# Nanobody swaps at an opine dehydrogenase interface

The target is opine dehydrogenase from Synergistales.

Target sequence: MIVHCAAVLLNIGRIESTQGDFRFYCDGVTPTVGKLQELMDSERVAVGKAYGMNLERATEWVKKTYPVQGNSMHELLSKNPIYAGHGADAPKQVRHRYITEDVPNLLVPVVSFARAAGVETPIIDSVITLLSSLTDEDYLETGRNFSCLGLQGLGAQEVLNFVNCGERR

Starting nanobody, numbered sequentially along the chain: EVQLVESGGGLVQAGGSLRLFCAASGFTVSDYLMAWLRQAPGKRREWVALIFVNGFTKYADSVKDRFTISRDNAKNTVSLQMNSLKPEDTAIYFCARLIPGQRALWGQGTQVTVSS

Structure prediction before any mutation:
Amino acid sequence: MIVHCAAVLLNIGRIESTQGDFRFYCDGVTPTVGKLQELMDSERVAVGKAYGMNLERATEWVKKTYPVQGNSMHELLSKNPIYAGHGADAPKQVRHRYITEDVPNLLVPVVSFARAAGVETPIIDSVITLLSSLTDEDYLETGRNFSCLGLQGLGAQEVLNFVNCGERR
Amino acid sequence: EVQLVESGGGLVQAGGSLRLFCAASGFTVSDYLMAWLRQAPGKRREWVALIFVNGFTKYADSVKDRFTISRDNAKNTVSLQMNSLKPEDTAIYFCARLIPGQRALWGQGTQVTVSS
Repeated sequence: MIVHCAAVLLNIGRIESTQGDFRFYCDGVTPTVGKLQELMDSERVAVGKAYGMNLERATEWVKKTYPVQGNSMHELLSKNPIYAGHGADAPKQVRHRYITEDVPNLLVPVVSFARAAGVETPIIDSVITLLSSLTDEDYLETGRNFSCLGLQGLGAQEVLNFVNCGERR
Repeated sequence: EVQLVESGGGLVQAGGSLRLFCAASGFTVSDYLMAWLRQAPGKRREWVALIFVNGFTKYADSVKDRFTISRDNAKNTVSLQMNSLKPEDTAIYFCARLIPGQRALWGQGTQVTVSS
């Protein structure tokens, strides 16, 4: 899921000041943090749709996976009984796998797909930029872009023709 | 439980043909962007062919007009017909499901060796 890095980003001060001594979902996924997660997920789903895929929204995945109710990531994650008993699993530091793995391996590929299809992902772009700067990494360079996925050589124009025309079989 | 399994690799003479198969379980291949990729010794993995949800196909320039990707929705498989094989086509061939924002699902690969 691409939503972990949003929770880390918007809780960076708390992570550093408490060394992760808080419930990552119950305390960390407030209504505004959940909104960032939903904005990112909407961009991911839109990218998938440009390729003809009807991707499952993160909210629907949580509802199918756990016995929880709600209409937002905040409601679904902050009230999830699985996370309430062990919420002290918040990252102890900013350089955590929710950043160092998820940004390059999950977020960067979304941007690569988006660029090839001419789909805008301003929220995901901003999250990558902020987290790259804050960790002194160039995740766009080192991540799972088209080059790392073995898709180098796929022309953006050919992908745009596919998503705009939709007429070839 | 989702899985991809490649088969059909082997040793073939230059100029020959080979057909690779990719069997999917736990998901429907026609719902996703599916790909064949390959990795030759000492080289980075490269894409070979794509098949999109609407059936549109795309090929790397190095294999255009020689390779054909297709799918059989009844058997839930993706295949790669490889004709006019060259020694530079020697590689491990991988089938993949590509989803934006998710880790790519890969098979273990099948070896194709083209002798001169």

Every structure and effect on binding described here comes from computation, not experiment.

## The CDR loops along the target's nonpolar surface

Step 1. If Phe52Tyr/Ile99Phe is applied to the starting binder, binding is predicted to fall sharply. In this parent, CDR2 Phe52 rests against target Tyr51 and Phe162, and CDR3 Ile99 against target Leu55. The variant cannot be placed reliably. An added hydroxyl or a bulkier ring could disturb these nonpolar contacts, but the two effects are not separable.

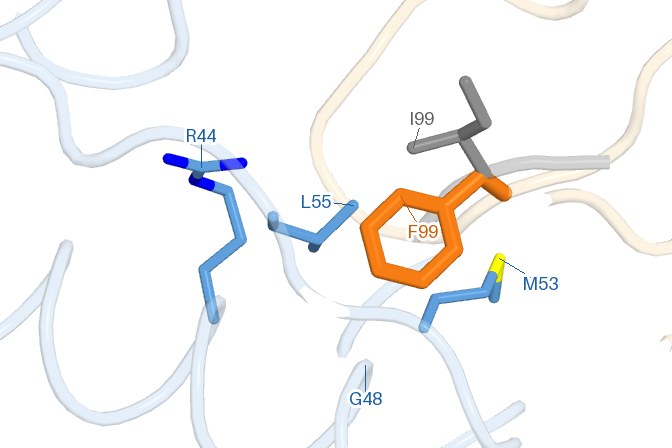
Ile99Phe, with the old side chain gray, the new one orange, and target Arg44, Gly48, Met53 and Leu55 blue. Only one of the repeated predictions is pictured each time, with dashes for its possible hydrogen bonds; the discussion ignores those that don't recur across predictions.

Step 2. Against this target, Tyr32His/Asn54Tyr is modelled as a far worse binder than the parent. CDR1 Tyr32 originally lies against target Met53, and CDR2 Asn54 against target Phe162. Histidine offers less nonpolar surface and tyrosine needs more room than asparagine, but without a dependable pose neither explanation can be checked.

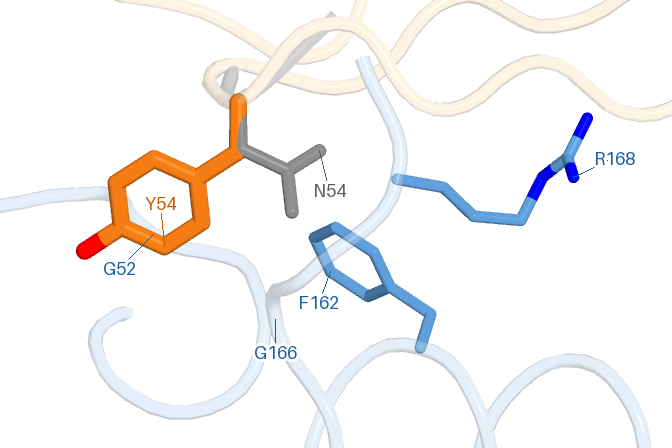
Asn54Tyr laid onto the parent's pose, with target Gly52, Phe162, Gly166 and Arg168.

Step 3. Phe56Glu/Arg103Glu: essentially no change in predicted binding. CDR2 position 56 gives up its packing with target Phe162 and Arg168, and CDR3 position 103 now only grazes target Leu106. Those contacts may be dispensable, or the swaps may offset each other. The parent stays.

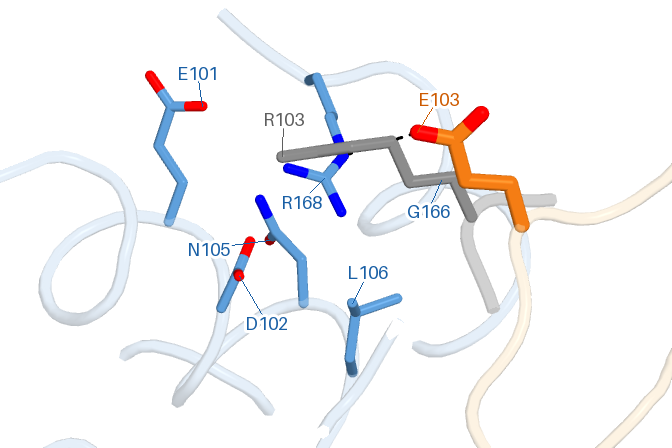
Arg103Glu, with target Glu101, Asp102, Asn105 and Leu106.

Step 4. The Lys58Trp/Gly101Met variant shows a large loss of predicted affinity, and no trustworthy pose emerges. In the parent, CDR2 Lys58 lies along target Leu154 and Glu158, while CDR3 Gly101 skims target Ile2, Arg44, Leu106 and Val110. Tryptophan removes a positive charge near an acid, and methionine adds bulk where there was no side chain. Either could be costly.

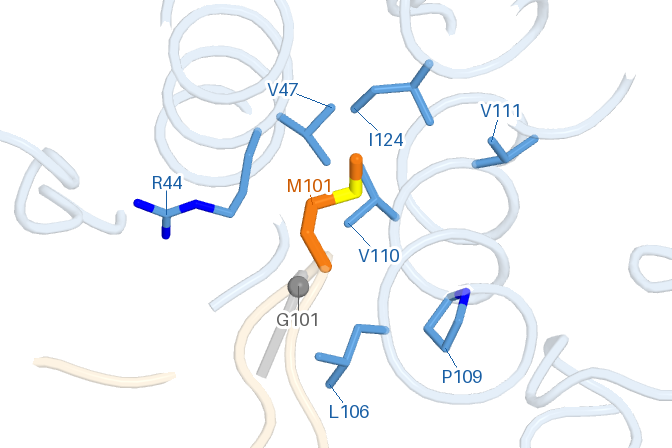
Gly101Met laid onto the parent's pose, with target Arg44, Val47, Leu106 and Val110.

## CDR3 near target Phe113 and CDR2 near target Phe162

Step 5. With Leu98Phe/Gln102Glu applied, binding is expected to go up. In CDR3, Leu98 packs only against target Leu151, whereas Phe98 also reaches target Phe113 and Leu149. Position 102 remains peripheral. Elsewhere, binder Arg103 gains target Asn105 and framework Trp47 loses target Leu154. The ring's fuller coverage of a hydrophobic patch is the likeliest explanation, though it is not isolated. This variant becomes the parent.

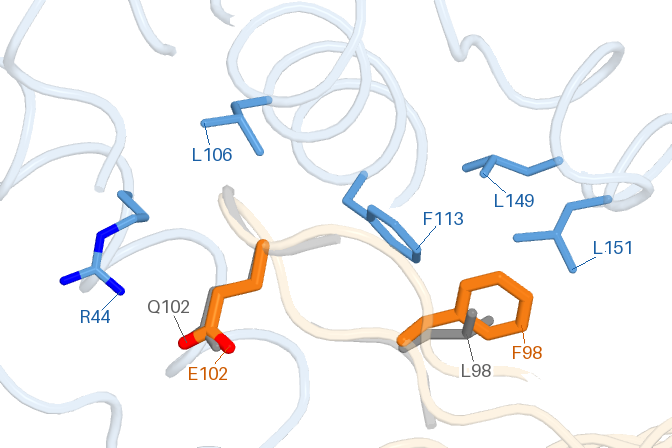
Leu98Phe/Gln102Glu, with target Arg44, Leu106, Phe113, Leu149 and Leu151.

Step 6. Phe56Val/Phe98Leu/Glu102Gln is modelled as a worse binder than the parent. Leu98 only brushes target Met53 and Phe113, and Val56 loses target Phe162. Gln102 picks up target Met1, but a hydrogen bond from framework Arg44 to target Ser147 disappears, as does the Arg103 contact with target Asn105. The result is consistent with a need for the ring at 98.

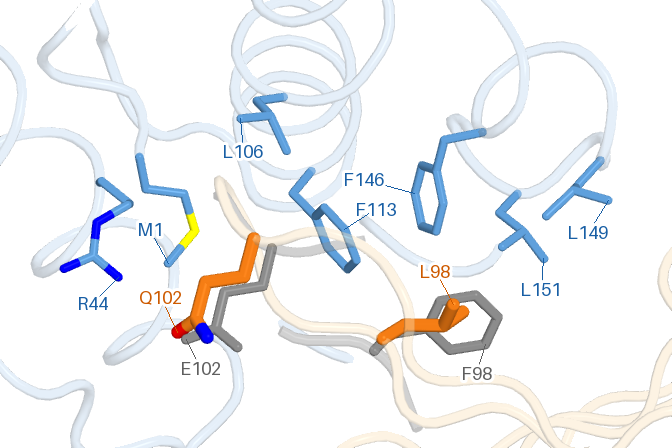
Phe98Leu/Glu102Gln, with target Met1, Phe113, Leu149 and Leu151.

Step 7. Phe52Leu/Phe56Met: about the same predicted binding. Both new CDR2 side chains still meet target Phe162, although position 52 lets go of target Tyr51. Nonaromatic hydrophobic residues appear sufficient here. Neither swap is kept.

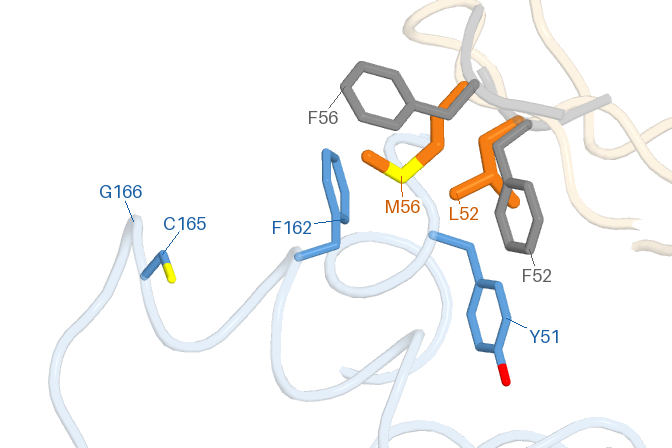
Phe52Leu/Phe56Met, with target Tyr51, Phe162, Cys165 and Gly166.

Step 8. For Tyr32Met/Gly101Leu/Ala104Pro, predicted affinity drops steeply, and the complex has no reliable pose. All three positions touch the target only lightly in the parent, with Tyr32 near target Met53 and CDR3 Ala104 near target Leu149. Leucine may crowd the space around Gly101, and proline may distort the loop, but blame cannot be assigned.

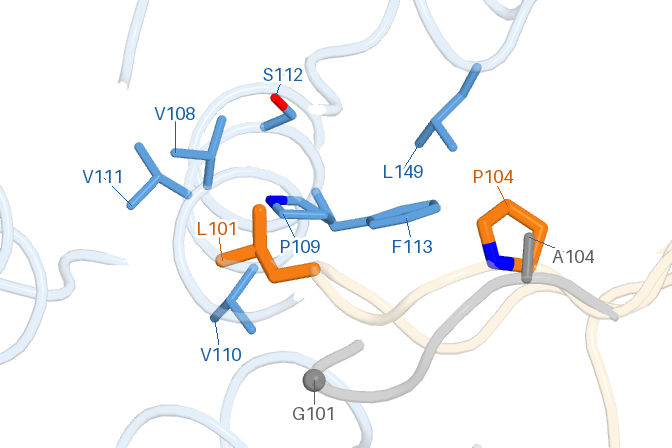
Gly101Leu/Ala104Pro laid onto the parent's pose, with target Pro109, Val110, Phe113 and Leu149.

Step 9. If Phe56Val/Phe98Leu/Arg103Glu is applied, binding is predicted to go down. Val56 keeps target Phe162 this time, but Leu98 retains only target Leu151. Binder Glu103 loses arginine's salt bridge with target Glu101 and its packing on target Asn105. Because Glu102 is still present, that residue alone evidently cannot preserve the gain from step 5 in this combination.

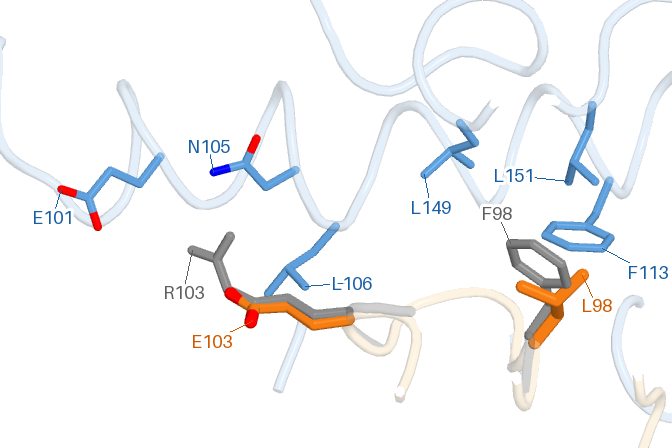
Phe98Leu/Arg103Glu, with target Glu101, Asn105, Phe113, Leu149 and Leu151.

## The charged edge beside CDR3, and the CDR2 turn

Step 10. Asn54Tyr/Phe56Leu/Gly101Asp is expected to bind the target less well than the parent. Tyr54 settles on target Gly52, Leu56 keeps target Phe162, and Asp101 forms a salt bridge with target Arg44. Binder Val53 and Pro100 also gain contacts. However, Ile99 leaves target Leu55, and binder Arg103 approaches the like-charged target Arg144. The new salt bridge may come at the price of a shifted CDR3.

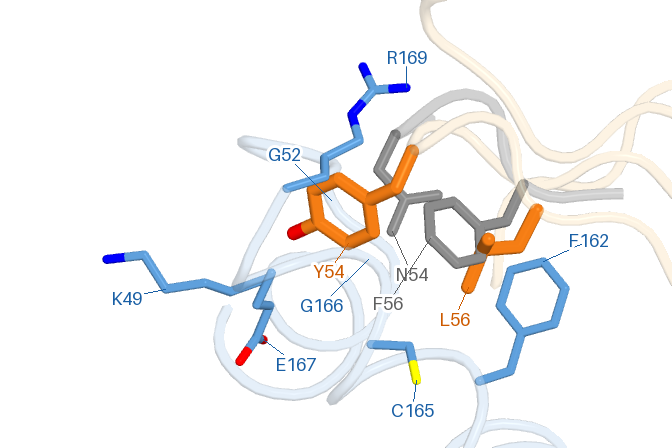
Asn54Tyr/Phe56Leu, with target Lys49, Gly52, Phe162 and Cys165.

Step 11. Glu102Pro/Arg103Val: a far worse binder in the prediction. Pro102 grazes target Leu106 just as glutamate did. Val103 loses target Glu101 and Asn105 and only skims target Arg144. The lost salt bridge may contribute, but the contacts hardly explain so large a drop. Proline beside a branched valine could restrict the loop's shape.

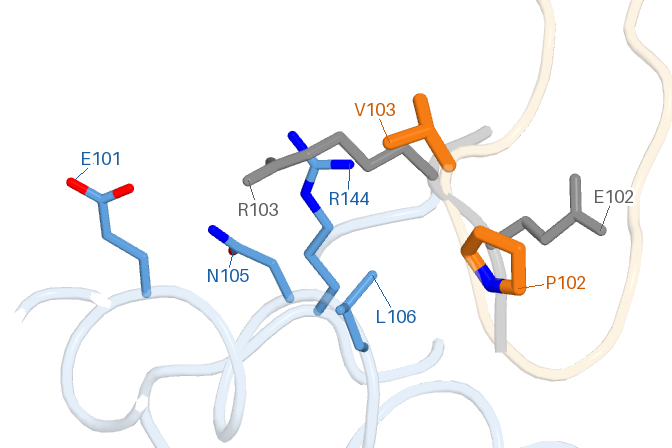
Glu102Pro/Arg103Val, with target Glu101, Asn105, Leu106 and Arg144.

Step 12. The Phe52Tyr/Gly101Trp variant suffers a large predicted affinity loss and cannot be positioned with confidence. It adds a hydroxyl to the ring lying against target Tyr51 and Phe162, and a bulky ring system near target Leu106 and Val110. Tyr52 and a large residue at 101 have each accompanied this result before, so both remain suspect.

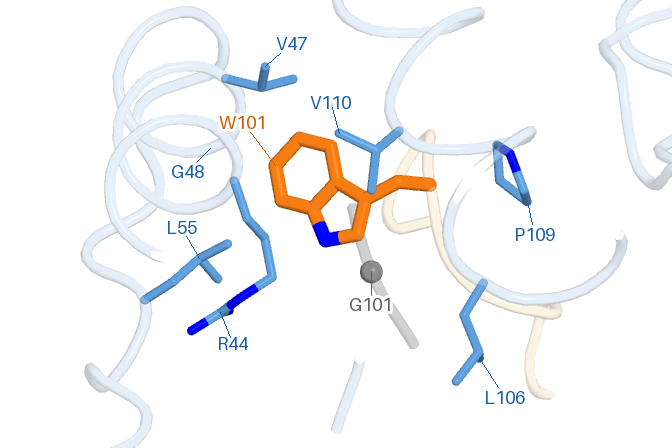
Gly101Trp laid onto the parent's pose, with target Arg44, Val47, Leu106 and Val110.

Step 13. With Phe56Tyr/Ile99Val applied, predicted binding stays roughly flat. Tyr56 keeps target Phe162 and adds target Cys165, while Val99 keeps target Leu55 and adds target Met53. Binder Lys58 loses target Leu154. These conservative swaps seem to redistribute packing without improving it, and the parent is unchanged.

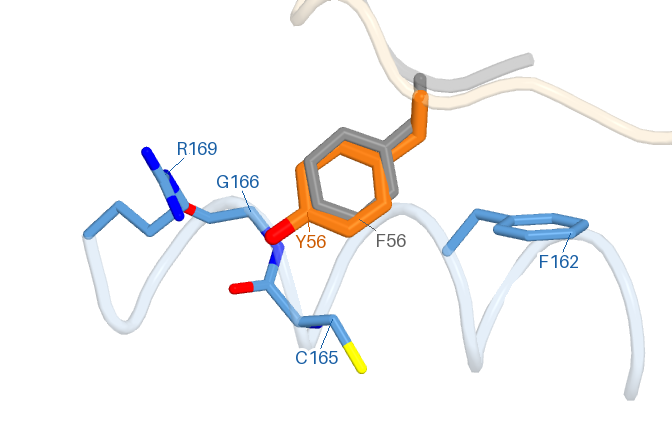
Phe56Tyr, with target Phe162, Cys165, Gly166 and Arg169.

Step 14. Val53Ala/Asn54Gln/Arg103Glu is modelled as a better binder than the parent. In CDR2, Ala53 keeps target Gly52 and adds target Met53. Where Asn54 barely reached the surface, the longer Gln54 hydrogen-bonds to the backbone of target Gly52. Binder position 103 trades its salt bridge with target Glu101 for one with target Arg144. CDR1 Leu33 gains target Tyr51 and Met53, while Pro100 loses target Phe113.

The smaller alanine may let the loops seat more closely. Glu103 formed no such bridge and brought no predicted gain in steps 3 and 9, so any benefit probably depends on its context. All three swaps pass into the new parent.

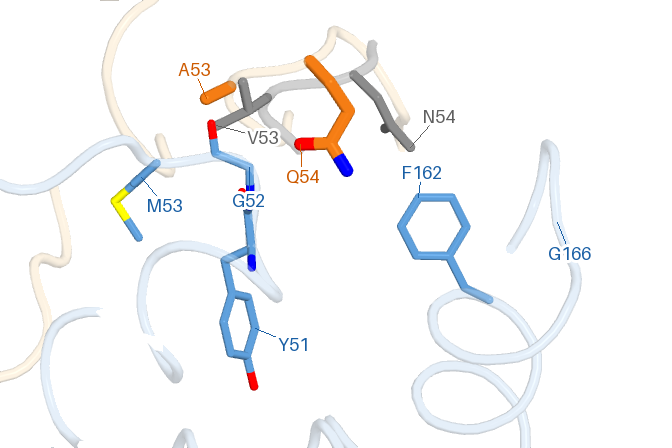
Val53Ala/Asn54Gln, with target Tyr51, Gly52, Met53 and Phe162.

## CDR1 against target Tyr51 and Met53

Step 15. Tyr32Thr/Leu33Tyr/Phe56Gly: much weaker predicted binding. Thr32 barely reaches target Met53, and Gly56 loses target Phe162 and Arg168. Tyr33 meets the same target residues as leucine did: Tyr51, Met53 and Phe113. Binder Ala53 and Gln54 both lose target Gly52, and Glu103 exchanges its salt bridge for packing on target Leu106. Losses this widespread suggest that the whole binder sits differently.

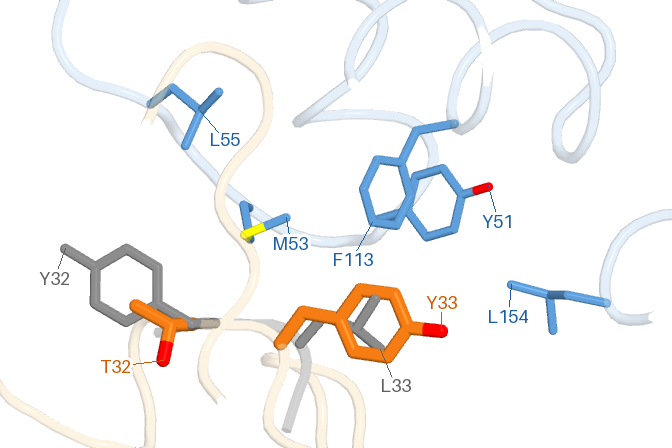
Tyr32Thr/Leu33Tyr, with target Tyr51, Met53, Leu55 and Phe113.

Step 16. The Leu33Met/Glu103Ser variant loses predicted affinity. Met33 keeps target Tyr51 and Phe113 but misses target Met53, and uncharged Ser103 cannot replace the salt bridge to target Arg144. Binder Ala53 also loses target Met53, and Gln54 merely packs against target Gly52 without its hydrogen bond. Pro100 regains target Phe113, which apparently does not compensate.

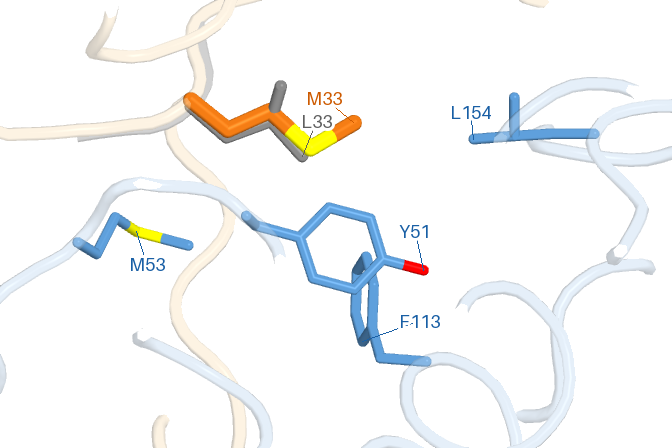
Leu33Met, with target Tyr51, Met53, Phe113 and Leu154.

## What the predictions favor

The best design is the one from step 14, carrying Val53Ala/Asn54Gln/Leu98Phe/Gln102Glu/Arg103Glu. It is predicted to bind far better than the start, with a confidently modelled interface.

Final sequence: EVQLVESGGGLVQAGGSLRLFCAASGFTVSDYLMAWLRQAPGKRREWVALIFAQGFTKYADSVKDRFTISRDNAKNTVSLQMNSLKPEDTAIYFCARFIPGEEALWGQGTQVTVSS

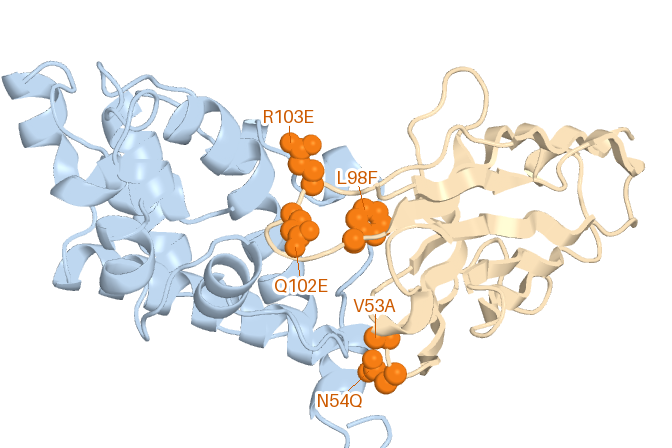
The whole final complex, with the target pale blue, the binder pale orange, and side chains that differ from the start as orange spheres.

The predictions favor a largely hydrophobic interface. Binder Phe98 covers target Phe113, Leu149 and Leu151, while Tyr32, Leu33, Ile99 and Pro100 cover the surface around target Tyr51, Met53 and Leu55. Target Phe162 suits nonpolar partners at binder positions 52 and 56, with some latitude in shape, especially at 56. The framework contributes too: Trp47, never varied, hydrogen-bonds to the backbone of target Gly150 and Gln152, with binder Leu37 and Leu50 packing nearby.

Around this core, the models favor a small residue at binder position 53, a glutamine at 54 that reaches the target backbone, and an acid at 103 when it can pair with target Arg144. They argue for keeping Gly101 and Tyr32, and for avoiding tyrosine at 52 or 54, a return to leucine at 98, and new prolines in CDR3. Every step combines swaps, so these preferences are inferences about groups of changes.